Designing a minibinder against the R-phenyllactate dehydratase activator

The binder covers a mixed surface of strand, loops and helices on the bacterial R-phenyllactate dehydratase activator. A short strand and its neighbouring loops offer exposed backbone and a hydrophobic patch. To one side, a helix presents a lysine and a tyrosine; to the other, arginines lie near a loop tyrosine and some acidic side chains.

Target sequence: MDNYFLGMDAGSTYLKAALIKDEKIISTAVLPTGIDCEKTAETLMNHICTEANINENQIKTITATGYSRRNIEVADSTISEITAHAKGVKLTAPSGICPRLLIDIGGQDSKIISLDAHGQILNFTMNDKCAAGTGKFLEVAADLLETSIDQIASLAEKSENPCQINSTCAVFAQTEIISLLAQKKSRNDILAGMHRSMANRIAKLARKYKTNGDILMTGGGAKNEALRLALEDELLCDIHEANYPQFNGAIGAALIGKKRYEKNK

Starting binder, 87 residues: GSSDEFRRLYSALLRLEARLENIEDPEQFRFADRFRSELRFLKDEFEEYADSFSEKEKRLFIALRIDAWDLYQDAQYRYDEFMEQQQ

The binder meets this surface with helices 3 and 4. On helix 3, R36 and R40 reach target N127 and D128, while K43 and E47 sit near target K208. On helix 4, I62, R65, I66 and W69 cover the strand around target F124, D70 and D74 pair with the target arginines, and Y77 rests against target Y67.

All structures and outcomes here are computed rather than measured, with each shift in binding reflecting how a structure prediction model rates the variant's interface. Each variant is built on the best design so far, called the working design, and compared with it.

1. R36->I/E47->Q makes predicted binding weaker. In the starting binder, R36 hydrogen-bonds to the backbone of target N127, and E47 forms a salt bridge with target K208 and hydrogen bonds with target N123 and Y209. Isoleucine has no side-chain donor and glutamine has no charge, so either change could be costly. The variant cannot be placed reliably on the target, which leaves its new contacts unknown.

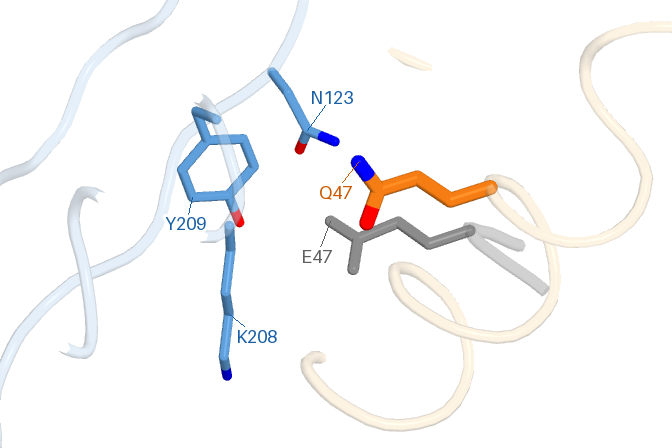
Binder change E47->Q beside target N123, K208 and Y209, with the old side chain in gray, the new one in orange and target residues in blue. Throughout, dashed lines are the polar contacts of just the one model drawn; the discussion ignores those that don't recur across predictions.

2. With I62->Y/D70->E, predicted binding is much weaker. Binder I62 originally fits against target I121, L122 and N123, while binder D70 pairs with target R69 and touches S80. A bulky ring might crowd the first site, and a longer acid might overshoot the second. These remain guesses, because the model again finds no dependable arrangement for the complex.

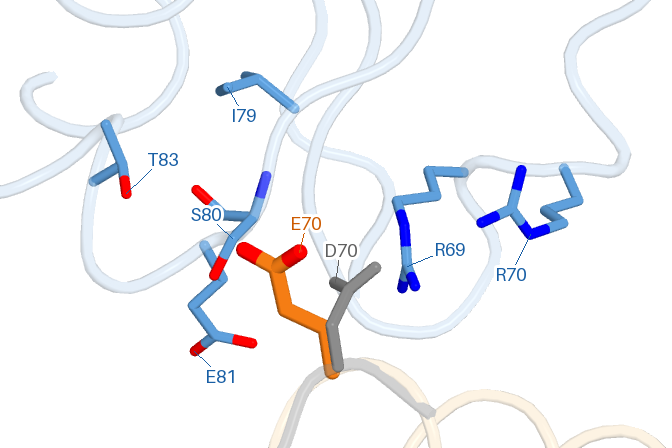
Binder change D70->E, overlaid on the earlier design's pose, near target R69, R70, S80 and E81.

3. F46->N/Y77->F gives stronger predicted binding and becomes the working design. Binder position 46, on helix 3, makes no lasting target contact in either form. At position 77, removing the hydroxyl gives up a hydrogen bond to target N71, but the ring still lies against Y67, S68 and N71, suggesting that it matters more than the hydroxyl. Binder I62 also gains contact with target F124. The benefit could come from either change.

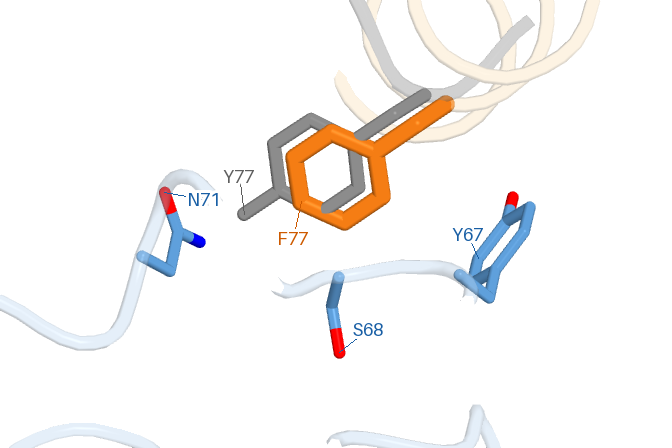
Binder change Y77->F with target Y67, S68 and N71.

4. For K43->Y/Q73->E, predicted binding is far weaker. Binder K43 had rested on target T125, whereas the tyrosine only grazes F124, and nearby binder E47 loses its hydrogen bonds to target N123 and Y209. At binder position 73, a hydrogen bond to target E81 gives way to a negative charge close to target E81 and D109. Disturbed hydrogen bonding and charge repulsion are both plausible causes.

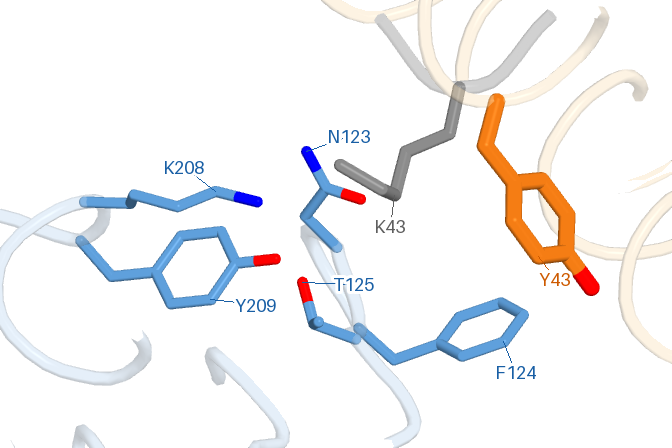
Binder change K43->Y with target F124, T125 and K208.

5. E47->D/D74->M/F77->H also leaves predicted binding much weaker. The shorter binder D47 still reaches target N123 and K208 but lets go of Y209. Binder M74 lies against target R69 and R70 without the aspartate's salt bridges. Binder H77 keeps target Y67 and hydrogen-bonds to S68, but no longer covers N71. Each change gives something up, so the cost may be shared.

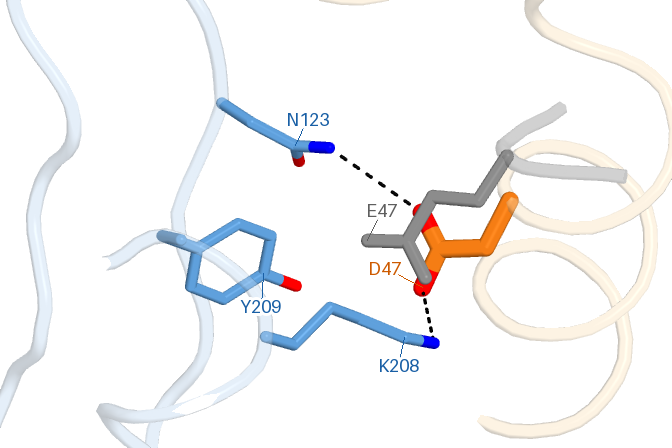
Binder change E47->D with target N123, K208 and Y209.

6. Under D33->P/R40->W/I62->A, predicted binding is much weaker. Proline removes the salt bridge from binder D33 to target K129 and may distort helix 3. Binder R40 had only brushed target D128, and tryptophan does little more at T125 and M126. Binder I62 had spanned target I121 through F124, while alanine reaches only I121, probably leaving the strand poorly covered.

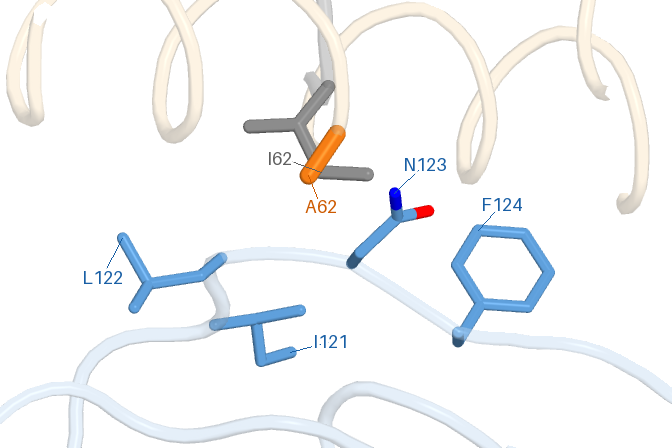
Binder change I62->A with target I121, L122, N123 and F124.

7. E17->R/L71->A/Q73->E makes predicted binding stronger, and all three changes are carried forward. Binder positions 17, on helix 1, and 71, on helix 4, have no persistent target contact before or after. Binder E73 trades the hydrogen bond to target E81 for a salt bridge with R69, although it lies near target E81 and D109. That bridge, absent in variant 4, may offset the repulsion, or the other changes may help indirectly. Glutamate is at least tolerated in this setting.

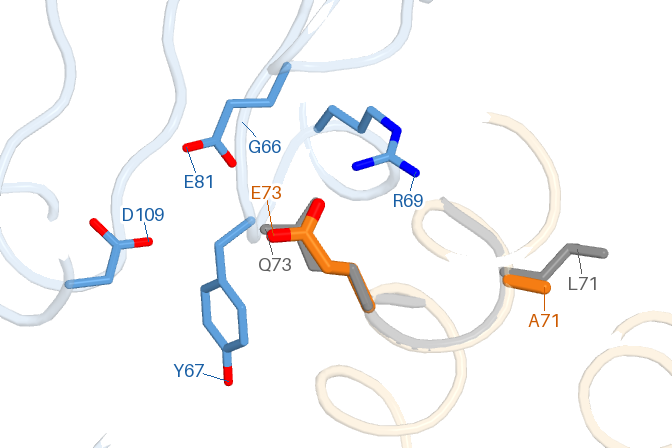
Binder changes Q73->E/L71->A with target Y67, R69, E81 and D109.

8. S11->A/K43->Y yields weaker predicted binding. Neither residue at binder position 11, on helix 1, engages the target. Binder K43 had touched target T125 and hydrogen-bonded to Y209; tyrosine leans on F124 instead. Binder R36 also loses its bond to the backbone of target N127, and binder E47 its packing against target Y209. Removing a positive charge near target K208 apparently does not repay these losses.

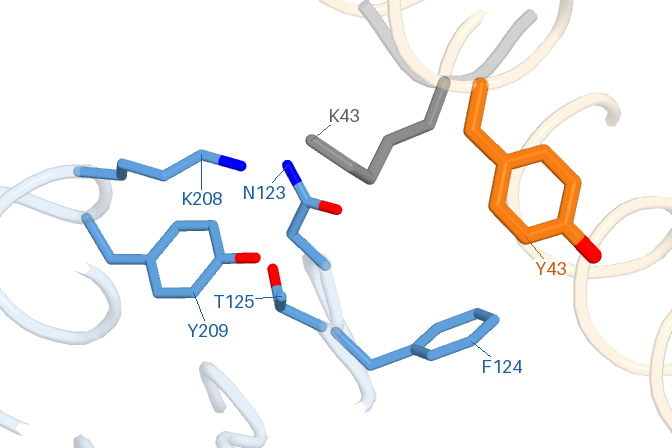
Binder change K43->Y with target F124, T125 and Y209.

9. With K43->Y/E47->Q/M83->E, predicted binding is weaker. Binder Y43 and Q47 merely skim target F124 and Y209, respectively, replacing the hydrogen bonds of the original pair and the salt bridge to target K208. Binder position 83, on helix 4, has no stable contact either way, so the lost polar network is the likelier explanation.

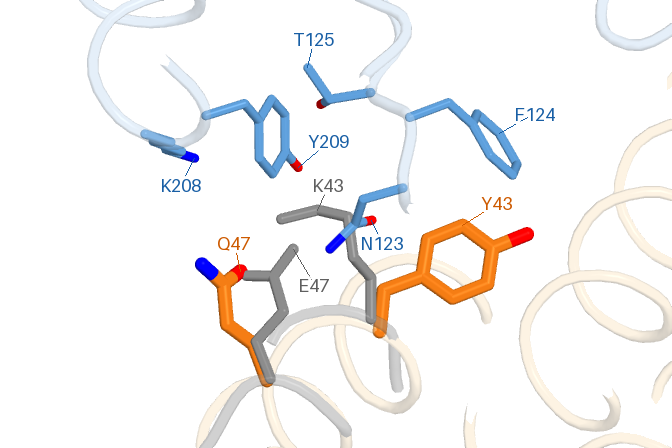
Binder changes K43->Y/E47->Q with target N123, F124, K208 and Y209.

10. S52->A/R65->L brings stronger predicted binding, and both changes enter the working design. Binder position 52, on helix 3, makes no regular target contact. Binder L65 keeps the arginine's contact with target F124 but gives up its hydrogen bonds to N123 and the F124 backbone. Binder K43 leaves target T125 and takes over those partners, while binder L39 gains target M126. Leucine suits an aromatic neighbour, and the rearrangement may outweigh the contacts lost from binder I62 to target I121 and from binder D74 to target R69. Neither change is tested alone.

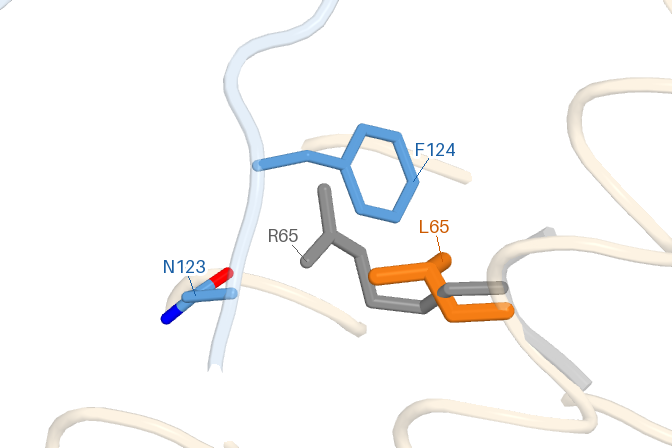
Binder change R65->L with target N123 and F124.

11. K43->Y/K58->Q makes predicted binding much weaker. Like the lysine, binder Y43 bonds to target Y209 and the F124 backbone and touches M126, but it misses N123. Binder E47 loses its hydrogen bonds to target N123 and Y209, as though the ring disturbs its neighbour. On helix 4, binder position 58 goes from no steady partner to a glancing contact with target N123.

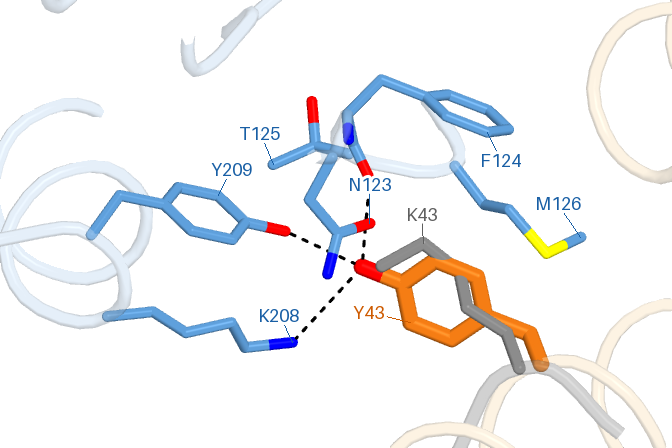
Binder change K43->Y with target N123, F124, M126 and Y209.

12. For E47->Q/K58->Q, predicted binding comes out weaker. Binder Q47 scarcely reaches target N123, where glutamate had bonded to N123 and Y209 and paired with K208. Binder Q76 also loses its hold on target Y67. Since binder position 58 has no consistent contact in either form, the missing charge at 47 is the more likely cause.

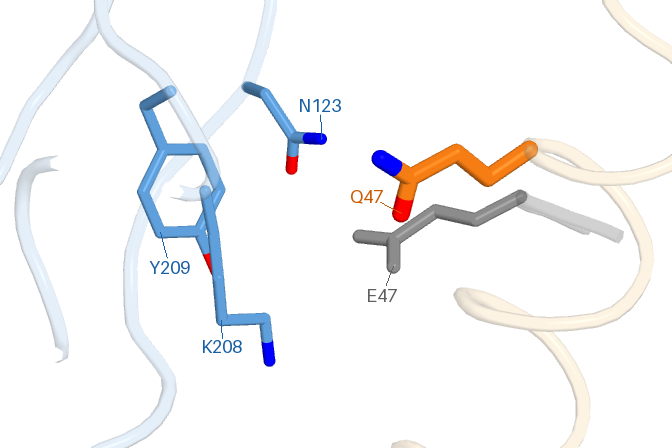
Binder change E47->Q with target N123, K208 and Y209.

13. E47->Q/K58->Q/I62->A likewise gives weaker predicted binding. Here binder Q47 hydrogen-bonds to target N123 and the K208 backbone, still without a salt bridge. Binder A62 touches target I121 in place of L122 and N123, while binder Q58 and E55 settle against target L122. These new contacts may partly make up for the smaller side chain, which would explain an outcome broadly like that of variant 12.

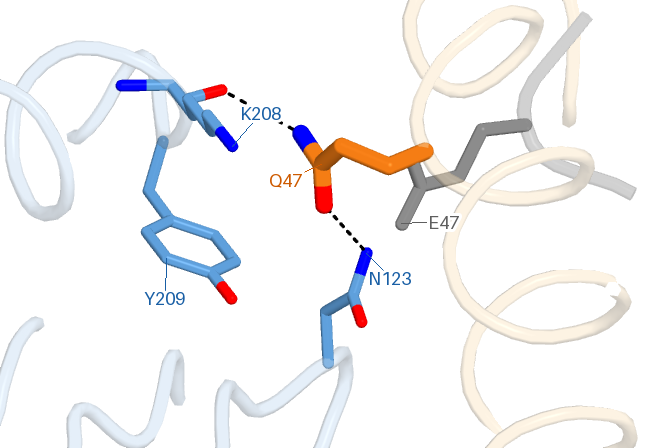
Binder change E47->Q in this variant, beside target N123, K208 and Y209.

14. With K43->Y/E47->Q, predicted binding is far weaker. Binder Y43 reproduces the lysine's hydrogen bonds and its contact with target M126, while binder Q47 keeps only target N123. Further off, binder L39 loses target M126 and binder Q76 loses target Y67. The tyrosine's own contacts do not explain so large a drop; the lost salt bridge and a looser overall fit may contribute.

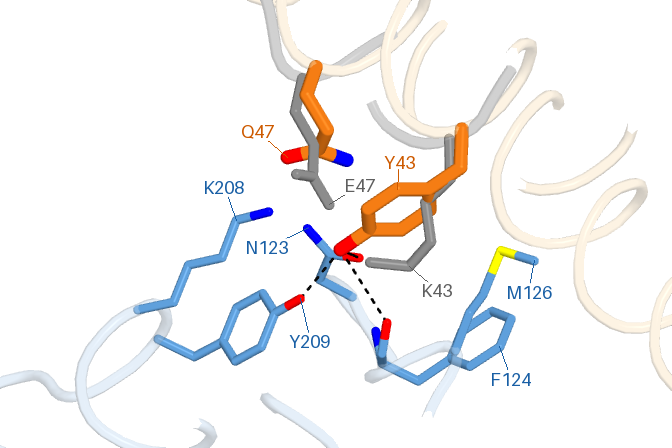
Binder changes K43->Y/E47->Q with target N123, F124, M126, K208 and Y209.

15. W69->A/F77->L/R78->W leaves predicted binding much weaker. Binder A69 retains target F124 but loses M126. Binder L77 touches only target Y67, whereas phenylalanine also covered S68, R70 and N71. Binder W78 removes a like charge beside target R70, but also the arginine's contact with it. Reduced packing along helix 4 probably accounts for the result, though the changes cannot be separated.

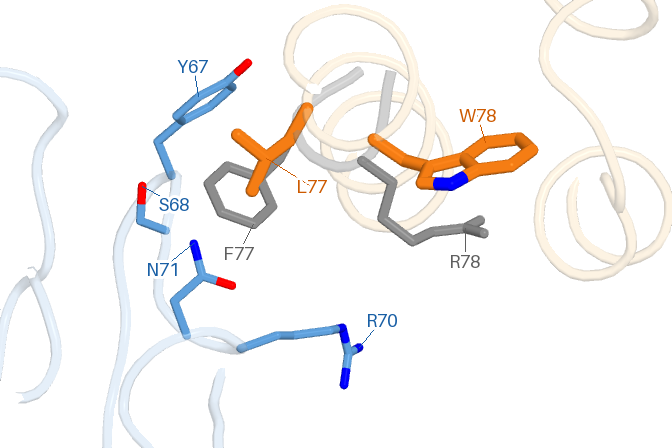
Binder changes F77->L/R78->W with target Y67, S68, R70 and N71.

The best design overall is variant 10, which carries E17->R/F46->N/S52->A/R65->L/L71->A/Q73->E/Y77->F. Its predicted binding is much stronger than that of the starting binder, and its interface is modelled with confidence.

Final binder: GSSDEFRRLYSALLRLRARLENIEDPEQFRFADRFRSELRFLKDENEEYADAFSEKEKRLFIALLIDAWDAYEDAQFRYDEFMEQQQ

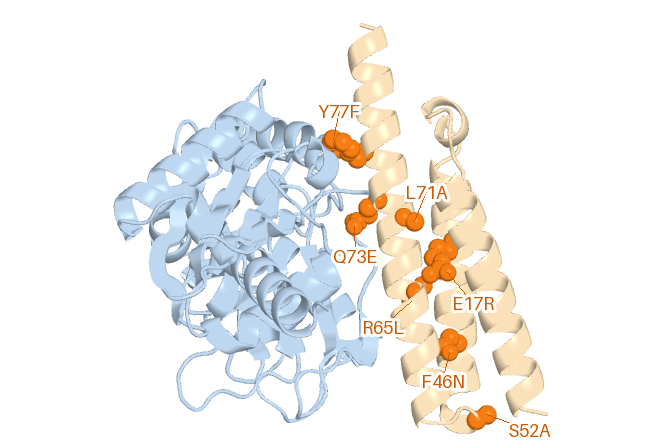
The whole final complex, with the target in pale blue, the binder in pale orange and the side chains that differ from the start as orange spheres.

The predictions favor a binder with a hydrophobic centre and well-matched polar flanks. In the centre, binder L39, I62, L65, I66 and W69 cover target I82 and the stretch from I121 to M126. Sizeable nonpolar side chains appear to suit these positions.

On one flank, the predictions favor lysine at binder position 43 and glutamate at 47. Both bond to target N123 and Y209, with the lysine also reaching the F124 backbone and the glutamate pairing with K208. On the other flank, they favor keeping aspartates at binder positions 70 and 74 opposite target R69 and R70, with phenylalanine at 77 spread across target Y67, S68, R70 and N71.

The choices to avoid are tyrosine at binder position 43, a neutral or shorter side chain at 47, alanine or tyrosine at 62, and changes that reduce the coverage given by W69 and F77. All accompany weaker predicted binding, although each is tested only alongside other changes. The evidence is firmest at positions 43 and 47, where the predictions repeatedly favor keeping the lysine and glutamate together.